The target is a pentapeptide repeat-containing protein from Carboxylicivirga.

Target sequence: MIRPYFEEQDYQGIDFTLEELSQGEYENCLFTNCKMAEICLSNHQFTDCQFINCDFSNAQITHTVFKDVRFKDCKLMGLQFNECNELFFSASFDNCQLPLASFYKRKLKNCAFINCQLHEVDFAECDLSKTKFVDCDLSNALFDNTNLSKVDMSSSYNFTIDPERNNINKAQFSNDQLIGLLGKYQLTVKQ

Starting nanobody, numbered sequentially along the chain: EVQLLESGGGEVQPGGSLRLSCAASGFTVSDALMSWYRQAPGKQREWVSTISTVGSTYYAESVKGRFTISRDNAKNTLYLQMSSLRAEDTAVYYCAKSRYPRRLFLFEGDYYWGQGTLVTVKP

The predicted pose of the binder on its target:
Amino acid sequence: MIRPYFEEQDYQGIDFTLEELSQGEYENCLFTNCKMAEICLSNHQFTDCQFINCDFSNAQITHTVFKDVRFKDCKLMGLQFNECNELFFSASFDNCQLPLASFYKRKLKNCAFINCQLHEVDFAECDLSKTKFVDCDLSNALFDNTNLSKVDMSSSYNFTIDPERNNINKAQFSNDQLIGLLGKYQLTVKQ
Amino acid sequence: EVQLLESGGGEVQPGGSLRLSCAASGFTVSDALMSWYRQAPGKQREWVSTISTVGSTYYAESVKGRFTISRDNAKNTLYLQMSSLRAEDTAVYYCAKSRYPRRLFLFEGDYYWGQGTLVTVKP
């Protein structure tokens, strides 16, 4: 049986932990106030979809297709985006919470994080050189062998980035967050 | 060798409290992402709470405000303090260690599991 195709559907207030989201391809669909915590999305493809105020906490997204997807006001705790379908991955995150999510080894071309909580996110071995960060909280996010060249980090905060293990050439930082580049030296900073 | 031994389950009245313990060996609890899961009769195992290696705590919406995860590094023990217990909290509670220090698991094979401890909230 060929997988179903759903186009321009509007899913509002549905608890998909109780009512199964059909496996298949979703194009230009809107999901608003939906619960998707801990569900399996491995057989789902989303193209040009928008998720508003949805809870994906600990959802299984191995092999899931996210192409040109927008997340707004979503809870995305623990999502392993490093295990999504790589060839077409493109997503933006606006006012989302992504603690413990992973983008390990991903090139985040055409991806944006705006006003996001990125606590303990794994950005190790990522290419973030074409990634947008605006007003993001990067407390305990992992940067290791990460390409941050030319990235504008000037509105983002609480990061710790070792310049000797990461590429920060021509990256932009705010003055008050520069201490995050010196965390391994355990400096005492006096005014 | 990783071992997890839960204790502290039992019967309790609605609105009551229990503290579950998980004694760990073969690793240091503060170096691991540690979680509690539960499985009610006839239901799938569900995530309850996680404490990360840096000490940040996370909770399922169904237990937020009522349950508190913590650890005692000197005793190498994970705890779940449960209060305001309800009938729907009746389940076998499992202590779980992720095989990865910064990743929540996608599959049961990504965890080391304890044997579980039964919590029964009387109707």

All the structures and outcomes here are a structural model's predictions, plausible but not checked by experiment.

## Round 1: Leu106 to Asn

What happens when the binder's Leu106, a CDR3 residue that only grazes the target's Gln60, becomes Asn? The design ranks better and becomes the current lead. Asn106 makes no lasting contact with the target, so the contacts don't explain the gain. Possibly a small polar side chain suits this spot better than a greasy one with little to bury itself against.

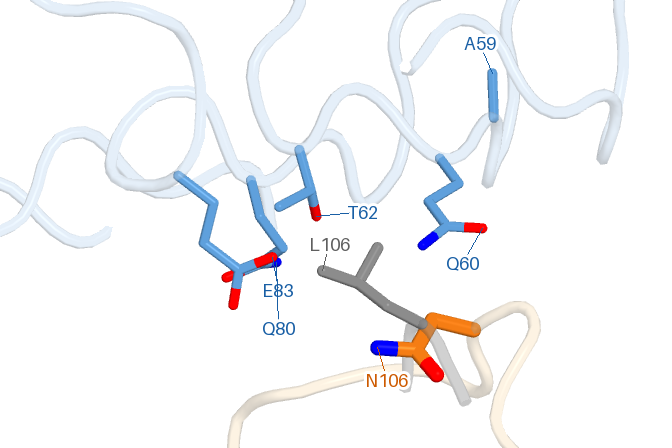
Leu106 to Asn, with the old side chain in gray, the new one in orange, and the target's Ala59, Gln60, Thr62, Gln80 and Glu83 in blue. Only one of the repeated predictions is pictured each time, with dashes for its possible hydrogen bonds; some don't hold up in repeat predictions, and the text doesn't count them.

## Round 2: Tyr58 to Ala

The binder's Tyr58, in CDR2, lies against the target's Met77, Pro99 and Leu100 and hydrogen-bonds to its Glu120. How does Ala fare in its place? It ranks far worse, and Tyr stays. The model finds no reliable way to dock the variant, probably because a methyl group can neither cover the hydrophobic patch nor bond to the carboxylate.

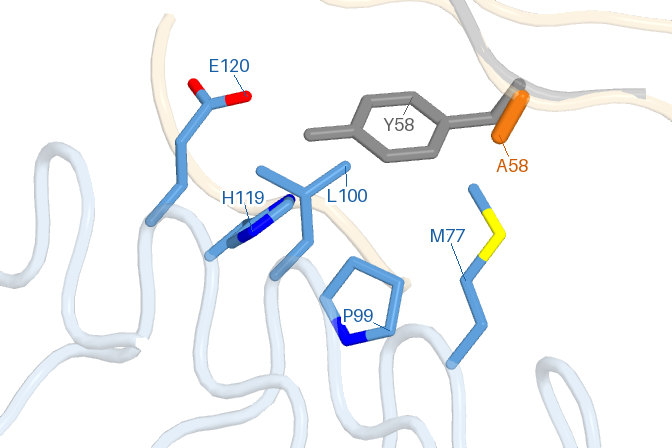
Tyr58 to Ala, laid onto the earlier design's pose, with the target's Met77, Pro99, Leu100 and Glu120.

## Round 3: Leu33 to Val

In CDR1, the binder's Leu33 rests on the target's Leu100. Can Val do the same job? The swap is predicted to impair binding severely and is dropped. No dependable complex emerges. Val is also hydrophobic, but it is shorter and branches closer to the backbone, so it may fall short of Leu100.

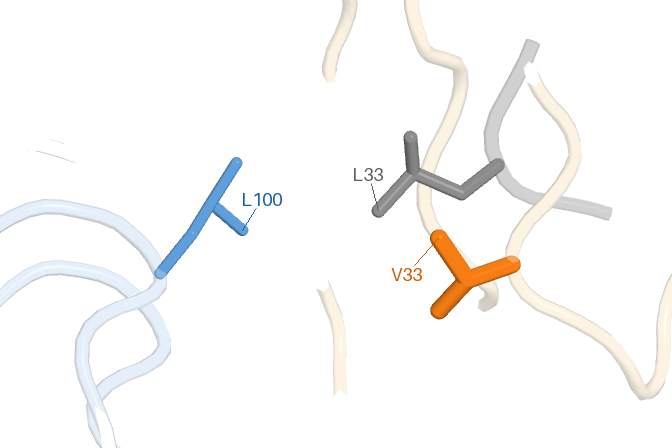
Leu33 to Val beside the target's Leu100.

## Round 4: Tyr58 to Val

What about Val for the binder's Tyr58, against the target's Met77, Pro99, Leu100 and Glu120? The calculation strongly disfavors it, leaving the current lead unchanged. As with Ala, the binder's placement becomes uncertain. A little more hydrophobic bulk apparently cannot replace the reach, flat face and hydroxyl of Tyr.

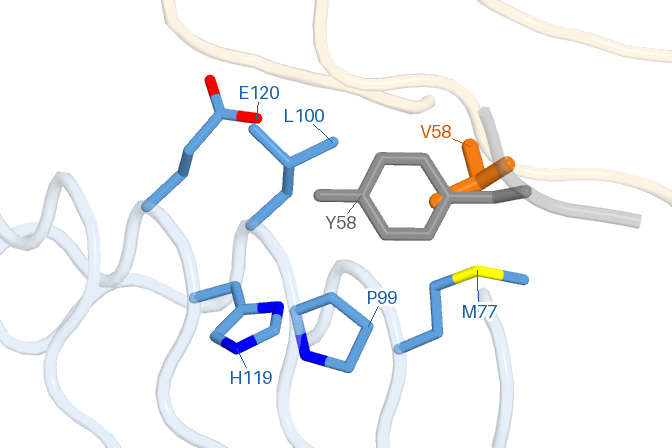
Tyr58 to Val with the target's Met77, Pro99, Leu100 and Glu120.

## Round 5: Ser56 to Gly

The binder's Ser56, in CDR2, brushes the target's Glu120. Does trimming it to Gly matter? The variant ranks about the same and is not carried forward. Gly56 stays at the fringe of Glu120, while the binder's Tyr58 now also leans on that residue. The Ser side chain seems to contribute little.

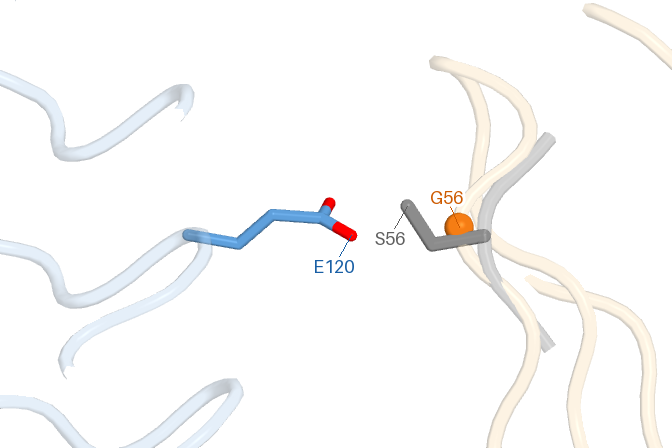
Ser56 to Gly near the target's Glu120.

## Round 6: Tyr58 to Phe

The binder's Tyr58 meets the target's Met77, Pro99 and Leu100 and bonds to its Glu120. What if it becomes Phe, the same ring without the hydroxyl? The result is a poorer predicted binder, so Tyr is retained.

Phe58 still covers the hydrophobic patch, but the hydrogen bond is gone. The penalty is milder than with Ala or Val, which suggests that the ring and the hydroxyl each contribute.

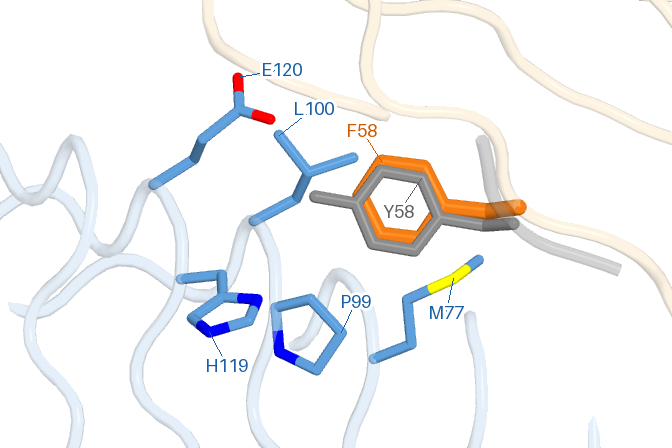
Tyr58 to Phe among the target's Met77, Pro99, Leu100 and Glu120.

## Round 7: Phe107 to Tyr

In the current lead, Phe107 of CDR3 skims the target's Gln60. What does Tyr's extra hydroxyl do here? Predicted binding is essentially unchanged, and Phe stays. Tyr107 settles against the target's Thr62 and hydrogen-bonds to it. A new bond need not be a net gain, and this one may only replace bonds to water.

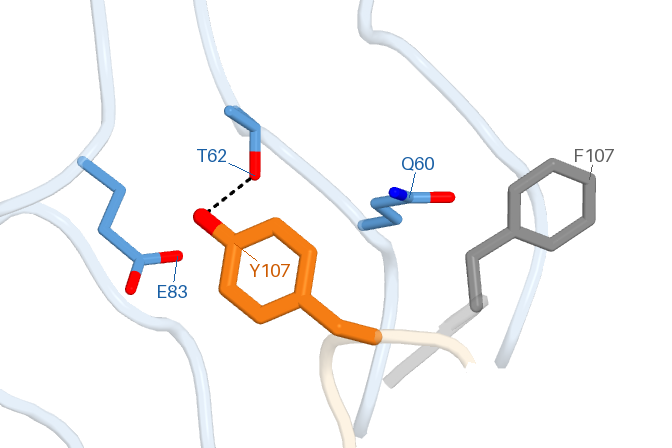
Phe107 to Tyr, with the old binder laid onto the new pose, near the target's Gln60, Thr62 and Glu83.

## Round 8: Arg102 to Leu

The binder's Arg102, in CDR3, hydrogen-bonds to the backbone of the target's Glu120 and lies along that residue and Leu142. How does a purely hydrophobic Leu compare? It is expected to reduce affinity and is set aside.

Leu102 hardly reaches Leu142 and makes no hydrogen bond, and the binder's Leu104 loses contact with the target's Met77. The length and polar tip of Arg probably help fasten the loop.

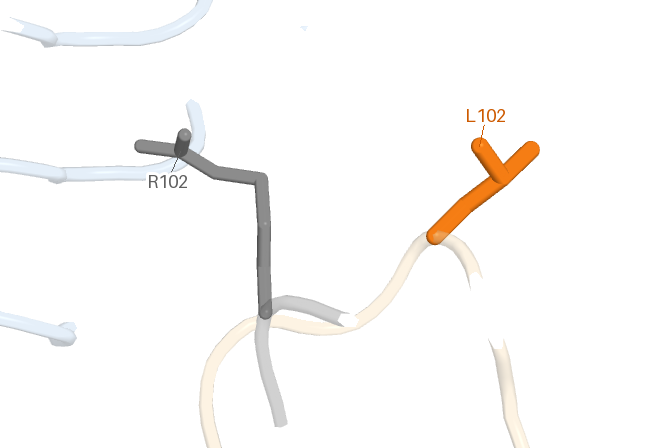
Arg102 to Leu, with the old binder laid onto the new pose and no target residue close enough to draw.

## Round 9: Ser52 to Gly

Ser52, in the binder's CDR2, hydrogen-bonds to the target's Glu120. What follows when it becomes Gly? The variant ranks far worse and is discarded. The model cannot place it with any certainty. Losing the hydroxyl is the likely cause, though a more flexible backbone may add to it. The same swap was neutral at position 56, where Ser made no such bond.

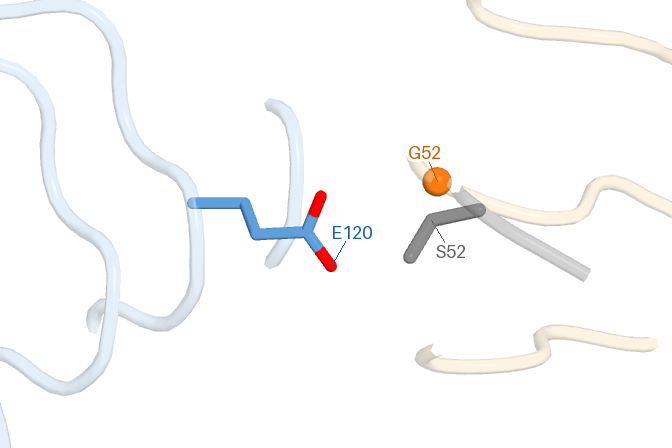
Ser52 to Gly beside the target's Glu120.

## Round 10: Val54 to Ser

The binder's Val54, also in CDR2, sits against the target's Glu120. Would that acidic neighbor prefer Ser? The swap is disfavored by the calculation, and Val remains. Ser54 does hydrogen-bond to Glu120, but gives up the packing. Nonpolar cover may be worth more here than another bond to a group already engaged by the binder's Ser52 and Tyr58.

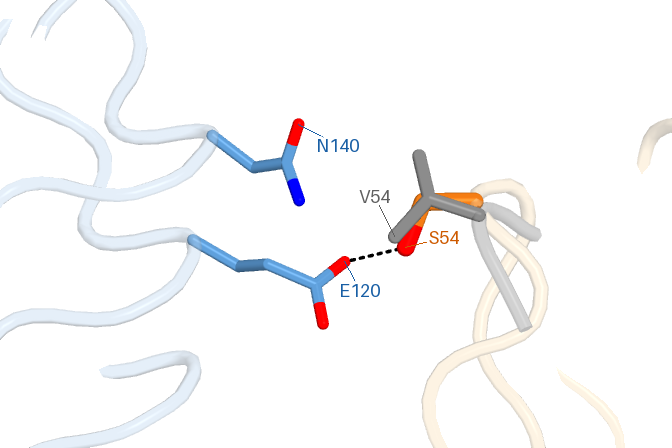
Val54 to Ser with the target's Glu120 and Asn140.

## Round 11: Ser52 to Arg

Arg could in principle turn the hydrogen bond between the binder's Ser52 and the target's Glu120 into a salt bridge. How does it fare? It gives a far poorer predicted binder, so Ser is kept. There is no trustworthy complex to inspect, but Arg is probably too large for the space, however suitable its charge.

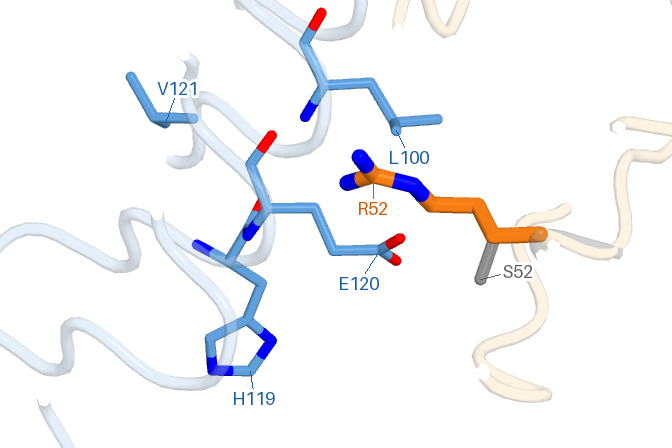
Ser52 to Arg, laid onto the earlier design's pose, with the target's Leu100, His119, Glu120 and Val121.

## Round 12: Phe105 to Pro

Phe105, in the binder's CDR3, makes only glancing contact with the target's Asn58. What does Pro do in its place? It is predicted to improve binding greatly, and joins Asn106 in the current lead.

Pro105 has no consistent contact with the target, but its neighbors change theirs. The binder's Asn106 now hydrogen-bonds to the backbone of the target's Asn58 and rests against its Gln60, while the binder's Leu104 lets go of the target's Met77 and Leu100. Pro restricts the backbone, so it plausibly holds the loop in a shape that presents Asn106 to the target.

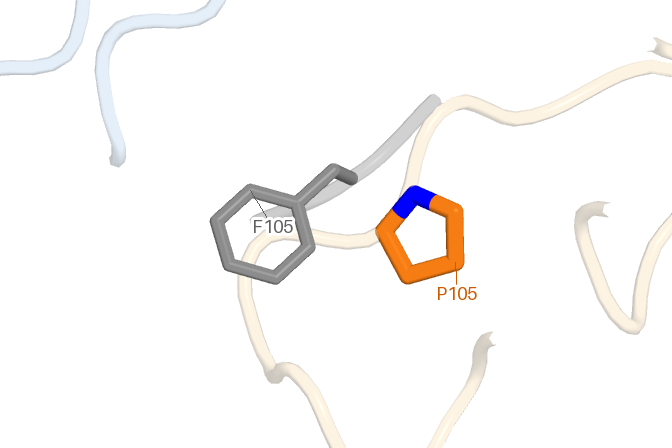
Phe105 to Pro, with no target residue near enough to be shown.

## Round 13: Phe107 to Met

The binder's Phe107 still touches the target's Gln60 only lightly. Can a flexible Met stand in for it? The design ranks worse, and the current lead holds. Met107 makes the same faint contact, so the contacts offer no explanation. Since Tyr was tolerated earlier, an aromatic ring may help support the loop.

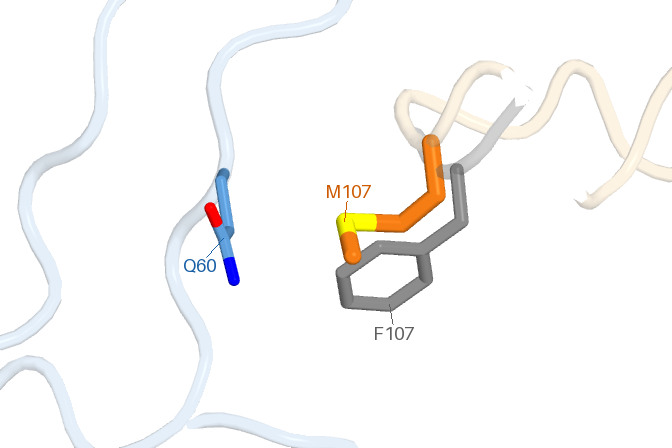
Phe107 to Met near the target's Gln60.

## Round 14: Tyr58 to Arg

The binder's Tyr58 spans the target's Met77, Pro99, Leu100 and Glu120. Can Arg, with its long stem and positive tip, serve the same surface? The swap is expected to reduce affinity sharply and is not adopted. Arg58 keeps Met77 and Pro99, but loses Leu100 and makes no bond to Glu120. As with Ala and Val, the missing ring looks costly.

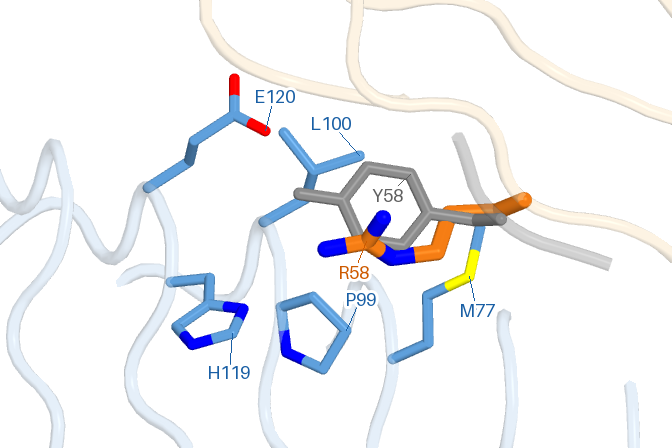
Tyr58 to Arg with the target's Met77, Pro99, Leu100 and Glu120.

## Round 15: Arg102 to Trp

The binder's Arg102 now hydrogen-bonds to the target's backbone at Glu120 and Asn140, and lies against Glu120 and Leu142. What does a broad Trp ring do there? It is predicted to impair binding, so Arg stays.

Trp102 bonds to the target's Asp122 and contacts both it and Leu142. Elsewhere, the binder's Trp47 meets the target's Asn58, its Ser56 bonds to the target's Glu120, and its Arg103 touches the target's Ser102. Yet Arg's backbone bonds are gone, as is the one from the binder's Asn106 to Asn58. Together with the Leu result, this suggests that gripping the target's backbone matters more than the added contacts.

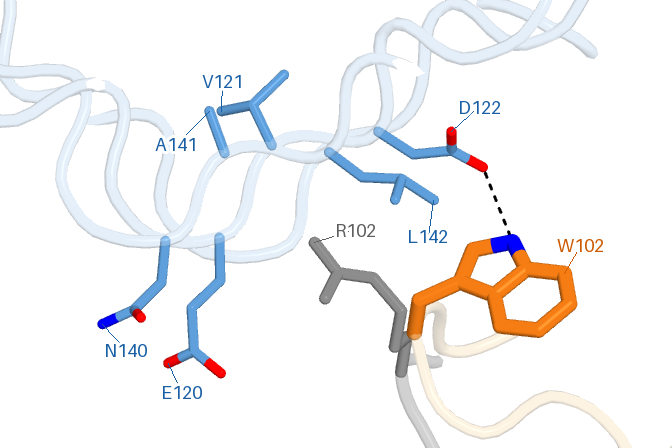
Arg102 to Trp among the target's Glu120, Asp122, Asn140 and Leu142.

## Round 16: Ser52 to Gly, with Pro105

The binder's Ser52 still hydrogen-bonds to the target's Glu120. Does Gly behave differently now that Pro105 is in place? Once again it is strongly disfavored by the calculation, and Ser is retained. This time there is a complex to examine: Gly52 scarcely meets Glu120, and the binder's Leu104 regains the target's Leu100. The repeat strengthens the case that the Ser hydroxyl is important.

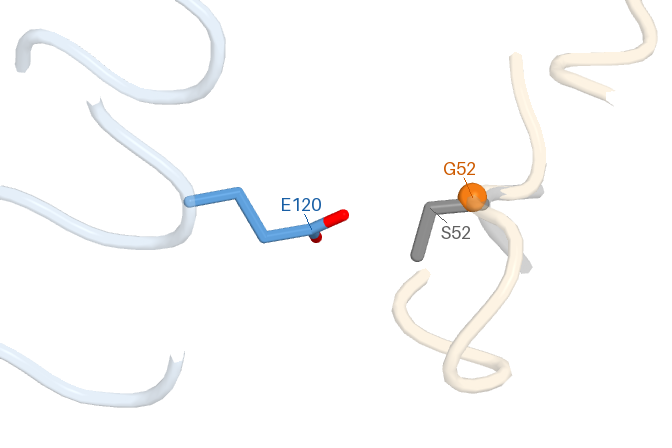
Ser52 to Gly, shown with the target's Glu120.

## Round 17: Ser56 to Glu

The binder's Ser56 is in marginal contact with the target's Glu120. What happens when it too becomes Glu? The swap is expected to enhance affinity and enters the current lead.

Glu56 only brushes the target's His119 and Glu120, while the binder's Leu104 returns to the target's Leu100. These contacts don't clearly explain the gain. A weak attraction to His119 is conceivable, but no bond to it appears.

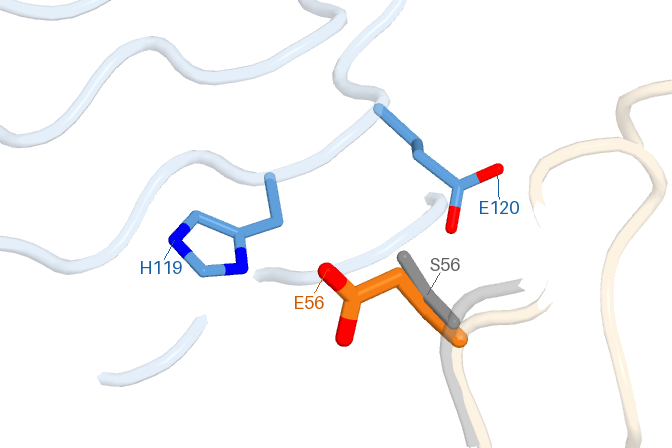
Ser56 to Glu near the target's His119 and Glu120.

## What this target wants

The best design combines Ser56 to Glu, Phe105 to Pro and Leu106 to Asn. It ranks far better than the start, and its interface is predicted with confidence.

Final sequence: EVQLLESGGGEVQPGGSLRLSCAASGFTVSDALMSWYRQAPGKQREWVSTISTVGETYYAESVKGRFTISRDNAKNTLYLQMSSLRAEDTAVYYCAKSRYPRRLPNFEGDYYWGQGTLVTVKP

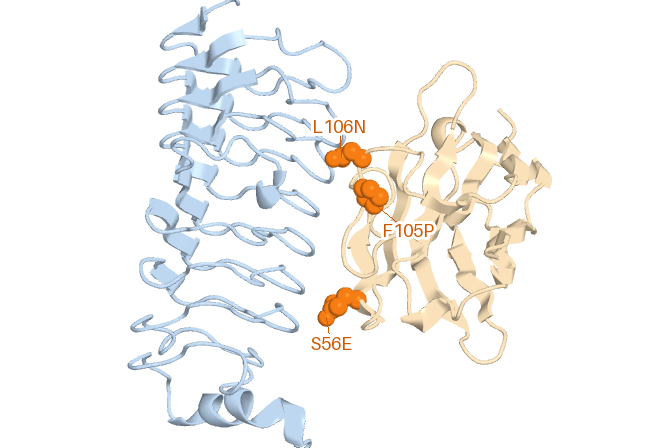
The whole final complex, with the target in pale blue, the binder in pale orange, and the changed side chains Glu56, Pro105 and Asn106 as orange spheres.

The predictions favor a binder that covers the target's Met77, Pro99 and Leu100 while hydrogen-bonding to its Glu120. On the binder, Tyr58 does both and outranks every replacement tried. Around it, the preferences are a small hydroxyl at Ser52, a nonpolar Val54 and the full length of Leu33.

In CDR3, the calculation favors Arg102 and Asn106, polar side chains that bond to the target's backbone, with Pro105 probably shaping the loop. Position 107 prefers an aromatic ring. Back in CDR2, peripheral position 56 tolerates Gly and ranks better with Glu.

Other contacts are present but untested. The binder's Arg103 forms a salt bridge with the target's Glu83, and its Leu104 meets the target's Leu100. In the framework, Trp47 engages the target's Glu38 and Met77, and Glu61 pairs with the target's Lys75, which also lies near the like-charged Lys64 of the binder.

The predictions argue against shrinking the binder's hydrophobic contacts, removing the hydroxyls at 52 and 58, putting Arg at either position for its charge, or trading bonds to the target's backbone for hydrophobic bulk. All the favored swaps replace residues that hardly touched the target, so the modelled room for improvement lies at the edges of the interface.